# Gripping the mixed surface of a Leviviricetes coat protein

How does a small helical protein hold on to a surface that is part greasy and part polar? On the coat protein from Leviviricetes, an RNA phage group, this site mixed strands and loops, with leucine and valine sitting among asparagines and threonines. A binder had to cover the hydrocarbon while leaving the polar groups with partners.

The target sequence: MSLIVTRSDGTTDITFALVNQVGTQKNFGNAAAGLVEPEQITLQSFLRPTGAKGSDRYLLKASKTFVEDATGNNITVSAKLELVYPRSAETGLLTSFKDQIAFIKSLLSAANIATMAAGGLPDGDNHVDTFNPA

The starting design, a 73-residue minibinder with four helices: SYNAYYEGMTPEHLEVLARIFDAMDQVKHVPEELMDRARRINNALPGMSSEEKMAALEDLLEKLEEAARRERQ

Here is the predicted structure of the unmutated complex.
């Protein structure tokens, strides 16, 4: 079992192979990254039992570990999205779920990602915080 | 390629590998000697027998989990 996802260049497809599964959590690895600086995707669901009320929850996580050249320390970048979908017959619920996801996607432009990497929020304010990465 | 690295691994190998991935994410500083061992294992894995893979992966995991425990103290 594998996932195919695309790097931020929009053209480089990476295959993440299933490494293991623990209950509803599936852990995938990019084998090309190796074990020293692993690159991983985790997919997990937390489903309510059949007939139970409340919400189903989903976790989508991607991460990459680096050994920082300057320090020898392990540092990790990651992106994580938690999604919540109520078990309800409310009209328009699925459309709203799609809309909330689309709003987050809209916030993830290249310019907004660069703003966050520089310590700012992508809120239309061009002021960045105290950290400016090299 | 990715196929060569995971190719020939059993489910038992992959369970140990997943724990190594988690340890690399969690440990802030891996001692240099252990990091050098990890790099050698990483490069040698495709050419190892099944028994050699398991021994190398389990040894590396044990040392990484020890390093993680020391950091939490």
């Amino acid at each position: 079992m594998s996932l195919i996802v695309t790097r931020s260049d929009g053209t480089t497809d990476i295959t993440f192979a299933l490494v293991n599964q623990v209950g509803t959590q599936k852990n995938f690895g990019n084998a090309a990254a190796g074990l020293v600086e692993p690159e991983q995707i985790t997919l997990q669901s937390f489903l309510r039992p059949t007939g139970a009320k409340g919400s189903d929850r989903y976790l989508l996580k991607a991460s990459k570990t680096f050994v920082e050249d300057a320090t020898g320390n392990n540092i990790t970048v990651s992106a994580k999205l938690e999604l919540v979908y109520p078990r309800s017959a409310e009209t328009g619920l699925l459309t709203s779920f799609k809309d909330q996801i689309a709003f987050i996607k809209s916030l993830l432009s290249a310019a907004n990602i660069a703003t966050m990497a520089a310590g700012g929020l992508p809120d239309g304010d061009n002021h960045v915080d105290t950290f400016n990465p090299a | 390629s990715y196929n060569a690295y995971y190719e020939g691994m059993t489910p038992e190998h992959l369970e140990v590998l997943a724990r190594i991935f988690d340890a690399m994410d969690q440990v802030k500083h891996v001692p240099e000697e252990l990091m050098d061992r990890a790099r050698r294992i990483n490069n040698a894995l495709p050419g190892m027998s099944s028994e050699e893979k398991m021994a190398a992966l389990e040894d590396l995991l044990e040392k990484l989990e020890e390093a993680a425990r020391r950091e939490r103290q």

All structures and changes in binding described here were computed, and none was measured. Each mutant was built on the best design so far and compared with it.

## The central loop and its flanking helices

K28R seemed to lower predicted affinity. The binder's K28, in the loop after helix 2, made a backbone-to-backbone hydrogen bond with the target's N74, and arginine kept it. Elsewhere, the binder's F21 lost touch with the target's V19 while Y5, M24 and H29 gained packing. These shifts offered no clear explanation.

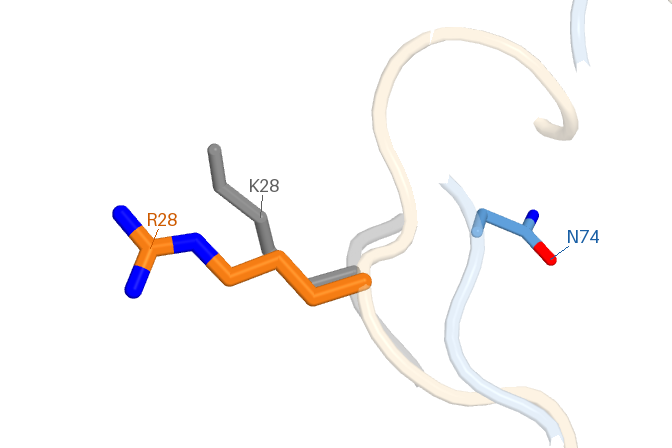
K28R beside the target's N74, with the old side chain in gray, the new one in orange and target residues in blue. Dashes in these pictures mark polar contacts in a single prediction; the text goes by what most predictions agree on, which may be fewer bonds.

The D22F+L60K variant was predicted to lose a great deal of affinity, and it had no reliable bound structure. The binder's D22, on helix 2, had only grazed the target's Q40, whereas L60, on helix 4, had packed against the target's L35. Putting a charge beside that leucine may have been costly, though neither substitution was tested alone.

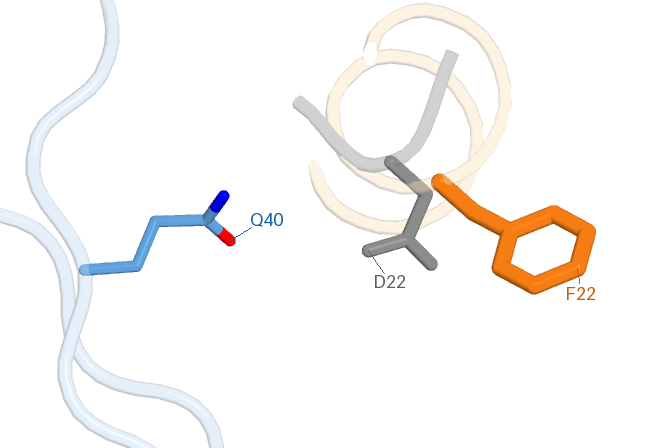
D22F near the target's Q40, overlaid on the earlier design's pose.

For V27I, the model indicated essentially unaltered binding. This loop residue bonded to the target's N74 through its backbone, with either side chain. The binder gained contacts with the target's V36, T71 and G72 but lost some with V19 and L35, perhaps an even trade. Valine stayed for the time being.

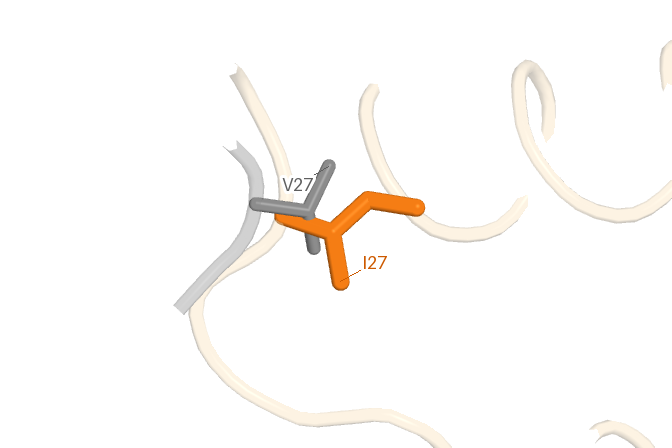
V27I, with no target residue close enough to be drawn.

D25L+A38V appeared to hurt predicted binding badly, leaving the binder's placement uncertain. Leucine could not reproduce the hydrogen bond from the binder's D25, on helix 2, to the target's T76. Valine added bulk on helix 3, where A38 had brushed the target's L35 and V36. Either could have been responsible.

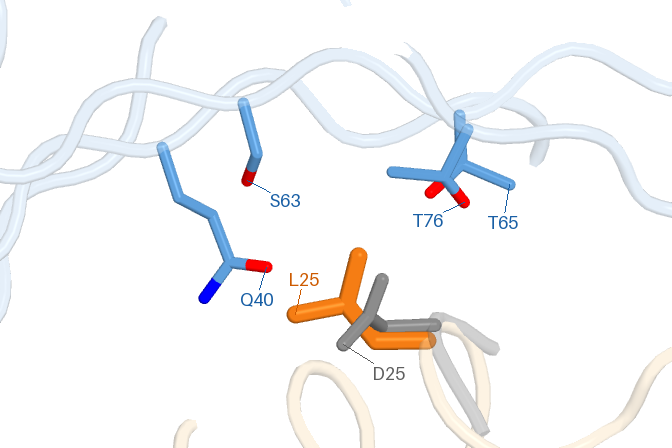
D25L among the target's Q40, S63, T65 and T76.

With K28P applied, modelled binding was sharply reduced and no dependable complex emerged. Proline lacks a backbone NH and restricts how a loop can bend, so it probably disrupted the pairing with the target's N74 that both lysine and arginine had allowed.

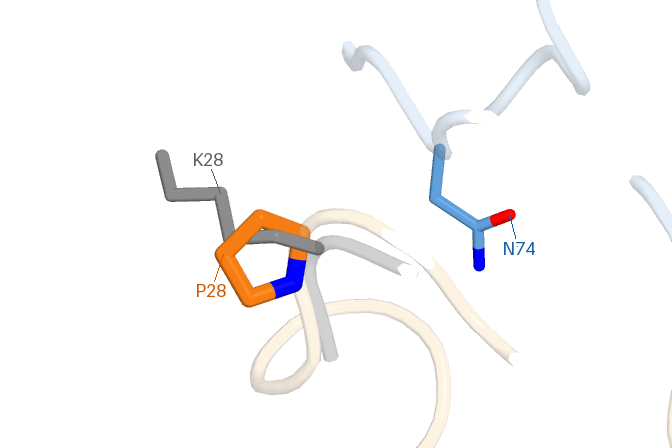
K28P beside the target's N74, overlaid on the earlier design's pose.

## The faces of helices 2 and 3

When the binder carried A38Y, its predicted affinity fell steeply, with no convincing docked arrangement. The alanine had made only glancing contact with the target's L35 and V36. Light contact need not mean spare room, and a tyrosine ring was probably too large here.

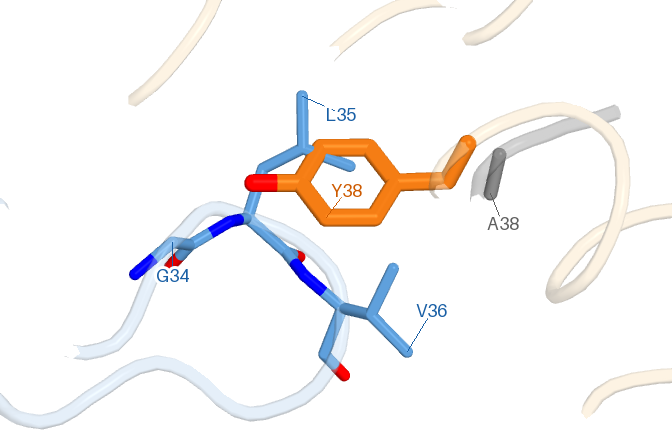
A38Y near the target's G34, L35 and V36, overlaid on the earlier design's pose.

A18Y seemed to leave computed affinity far lower, and the model could not place the binder with confidence. This helix 2 alanine lay just within reach of the target's V19 and N20. Its small size may have been what let the helix approach that strand.

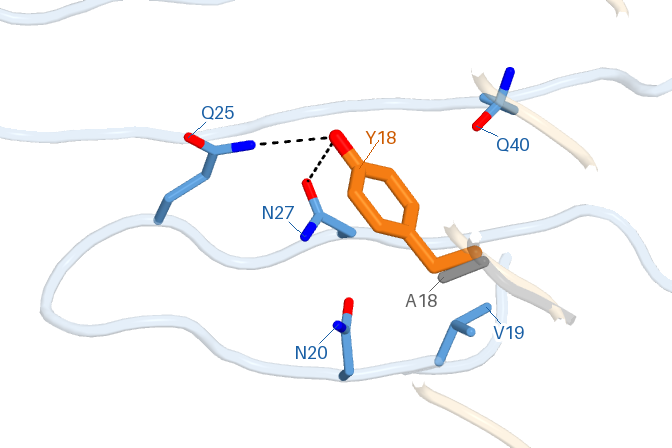
A18Y facing the target's V19, N20, Q25, N27 and Q40.

The D25Q variant was predicted to gain affinity. Where aspartate had hydrogen-bonded to the target's T76, glutamine packed against T76 and reached S63 for a hydrogen bond. A longer, neutral side chain plausibly suited these strands by offering both hydrocarbon and a polar tip. This mutant became the best design so far.

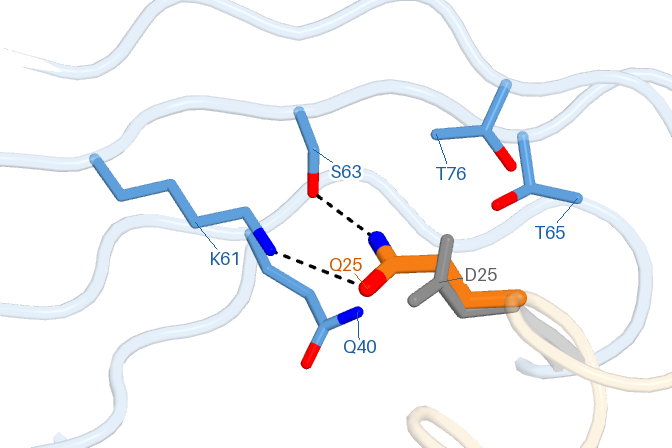
D25Q among the target's Q40, K61, S63, T65 and T76.

## Polar edges and the hydrophobic middle

For D22G+H29Y, the model indicated severely impaired binding and gave no trustworthy complex. The binder's H29, in the loop, had packed on the target's G72 and hydrogen-bonded to N73, a fit that tyrosine might not match. Position 22 had little contact to lose, but glycine could have loosened helix 2.

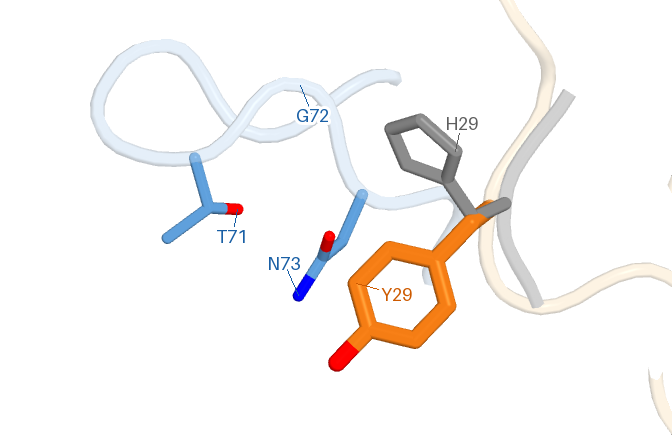
H29Y beside the target's T71, G72 and N73.

L14W+F21H+Q25Y appeared very damaging to predicted binding, and the docking became unreliable. All three sat on the binder's helix 2. L14 had packed on the target's V19, F21 had spanned V19, L35, P38 and Q40, and Q25 had met S63 and T76. Crowding from the larger rings and polarity from histidine were both possible causes.

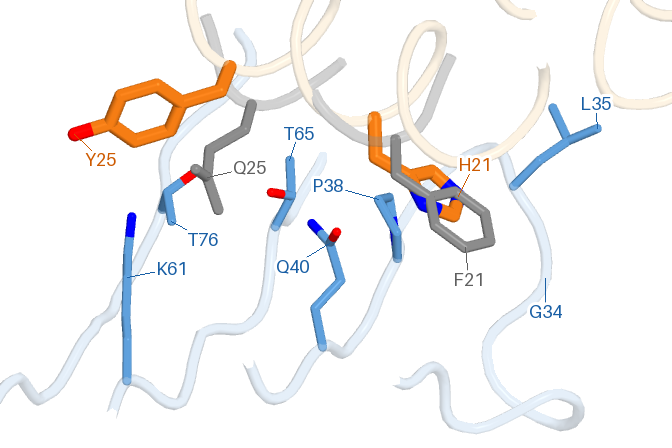
F21H and Q25Y with the target's G34, L35, P38, Q40, K61, T65 and T76, overlaid on the earlier design's pose.

With Y6M+M24K+H29Y applied, computed binding was greatly reduced, without a credible bound structure. The binder's Y6, on helix 1, had covered the target's A17, V19 and A31, and M24, on helix 2, had rested on P38. The mutant removed a ring from one nonpolar patch, brought a charge to another and again replaced the histidine that bonded to the target's N73. Their separate costs were unknown.

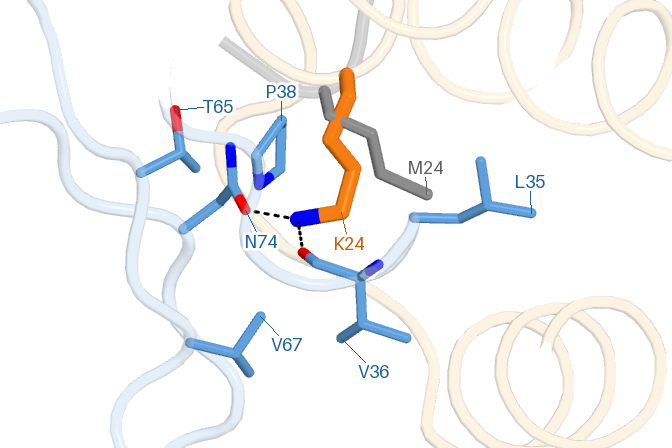
M24K among the target's L35, V36, P38, T65, V67 and N74.

Once the binder carried I41E, predicted affinity dropped heavily and its position on the target was unresolved. The isoleucine, on helix 3, had scarcely contacted the target's L35, so lost contact explained little. A carboxylate may have been unwelcome near that leucine, or may have disturbed the binder's own packing.

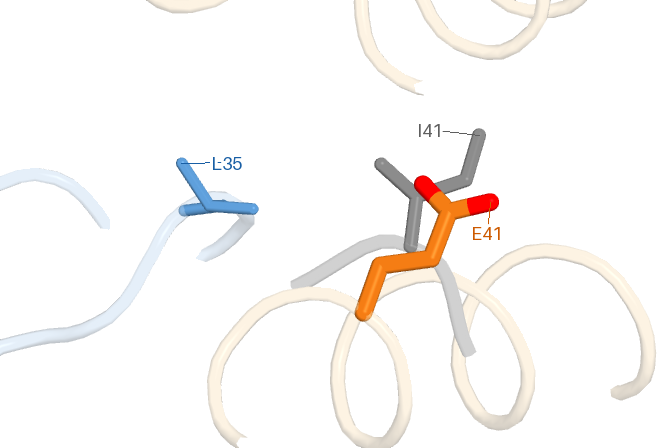
I41E near the target's L35.

Y6V+E15T+I41Y seemed to leave predicted affinity much lower. In the binder, valine at 6 kept the target's A31 but no longer reached A17 or V19. Threonine at 15, on helix 2, lost glutamate's hydrogen bond and packing with the target's N20, while tyrosine at 41 still only skimmed L35. The binder's Y5 and L14 also lost contacts. Despite gains around the loop, this end of the interface appeared to have loosened.

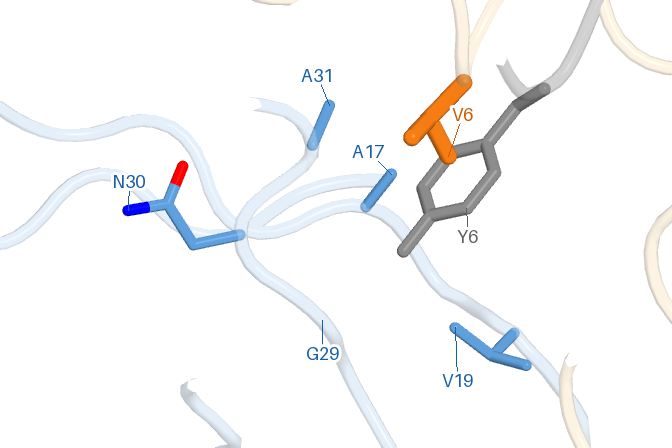
Y6V facing the target's A17, V19, G29, N30 and A31.

## Around the target's N74, L35 and N20

The V27I+K28R variant was predicted to gain affinity. The binder's position 27 stayed in faint contact with the target's N74, position 28 kept its backbone bond, and M24 added packing on the target's V36. That packing had also appeared with each single substitution, when V27I was neutral and K28R unfavorable, so it did not explain the gain. The pairing, or the Q25 now present, may have mattered. Both substitutions were carried forward.

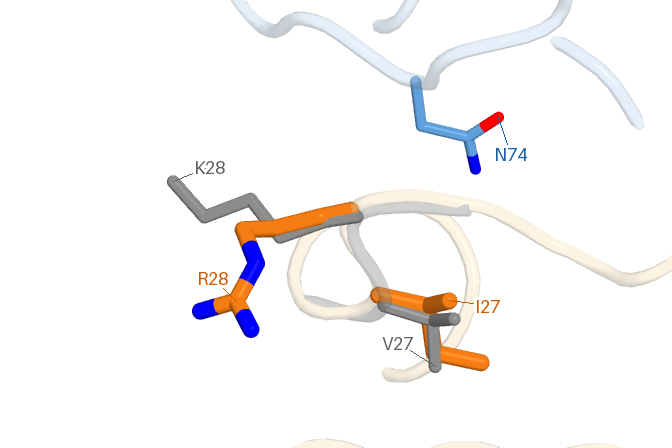
V27I and K28R beside the target's N74.

For Y5R+L14Q+V30T, the model indicated strongly impaired binding and settled on no reliable placement. The binder's Y5, on helix 1, had packed on the target's A31 and G34, L14 had covered V19, and V30, in the loop, had grazed N74. Every replacement was more polar, which may have left nonpolar surface poorly covered.

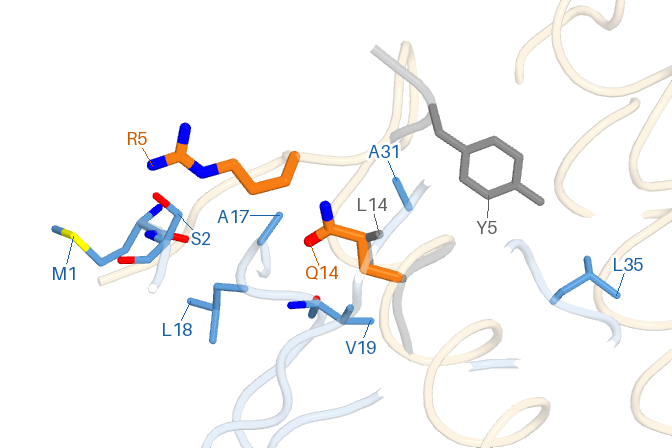
Y5R and L14Q with the target's M1, S2, A17, L18, V19, A31 and L35, overlaid on the earlier design's pose.

F21H+M24R+Q25D appeared to hurt modelled binding severely, and no secure complex was found. The binder's F21 and M24 had together covered the target's V19, L35, V36 and P38, a poor setting for polar or charged replacements. Reverting Q25 also removed the glutamine that packed on the target's T76. Aspartate had been tolerated in the starting design, so suspicion fell mainly on the other two.

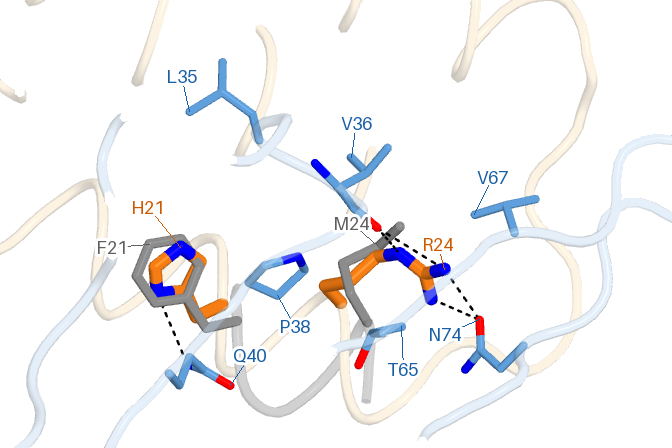
F21H and M24R among the target's L35, V36, P38, Q40, T65, V67 and N74.

With N42E applied, predicted binding was greatly reduced. The binder's N42, on helix 3, had hydrogen-bonded to the backbone of the target's L35 and packed on L35 and V36. Glutamate packed on G34 and L35 but lost the bond, probably because a carboxylate cannot donate one as an amide can. The binder's I20 and L60 also let go of L35, and F21 of V19.

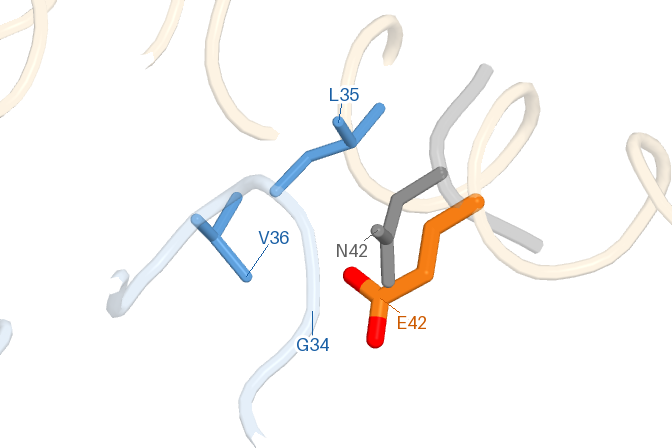
N42E beside the target's G34, L35 and V36.

When the binder carried A4N+E7K+E15D, its predicted affinity rose. Positions 4 and 7, in helix 1 and the following loop, had no lasting target contact before or after. Aspartate at 15 preserved the hydrogen bond to the target's N20, and the binder's Y2 gained packing on the target's A17. The shorter acid or the altered surface charge might have helped, but no substitution could be credited individually. All three were kept.

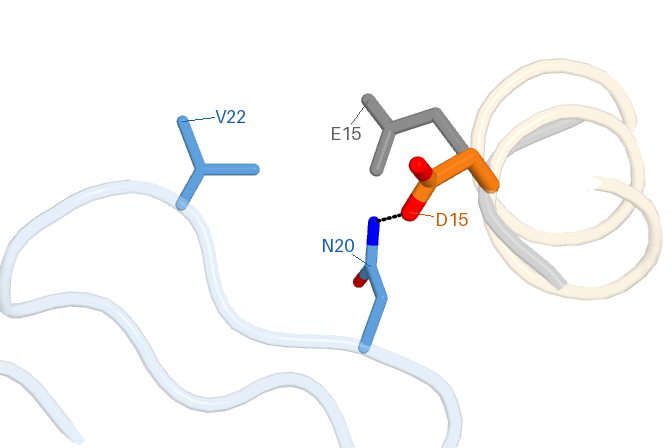
E15D near the target's N20 and V22.

## The interface as a whole

The best design overall combined A4N+E7K+E15D+D25Q+V27I+K28R. It was predicted to bind far better than the starting design, with a confidently modelled interface.

Its sequence: SYNNYYKGMTPEHLDVLARIFDAMQQIRHVPEELMDRARRINNALPGMSSEEKMAALEDLLEKLEEAARRERQ

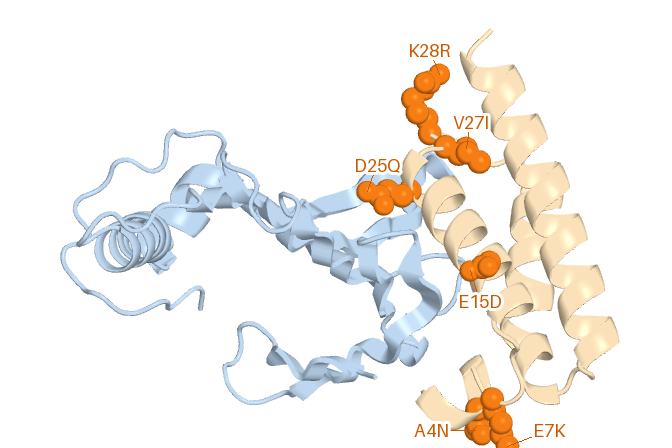
The final complex, with the target in pale blue, the binder in pale orange and side chains that differ from the start as orange spheres.

The predictions favored nonpolar cover over the middle of the site. The binder's L17, I20, F21 and L60 gathered around the target's L35, while M24 covered V36 and P38. The binder's Y6 and L14 met V19, with Y2 and Y5 extending aromatic packing to A17, A31 and G34. Much of the evidence for these side chains came from contacts and combined substitutions.

Around that patch, the predictions favored well-fitted polar groups on the binder: a neutral amide at 42 for the target's L35 backbone, an acid at 15 for N20, and histidine at 29 for G72 and N73. Glutamine was preferred at 25, where its packing on T76 persisted although its bond to S63 did not. The loop backbone at 28 paired with the target's N74, and arginine there was favored only alongside I27 and Q25.

The changes to avoid, by these predictions, were large rings in place of the binder's alanines at 18 and 38, proline at 28, and negative charge at 41 or 42, next to the target's L35.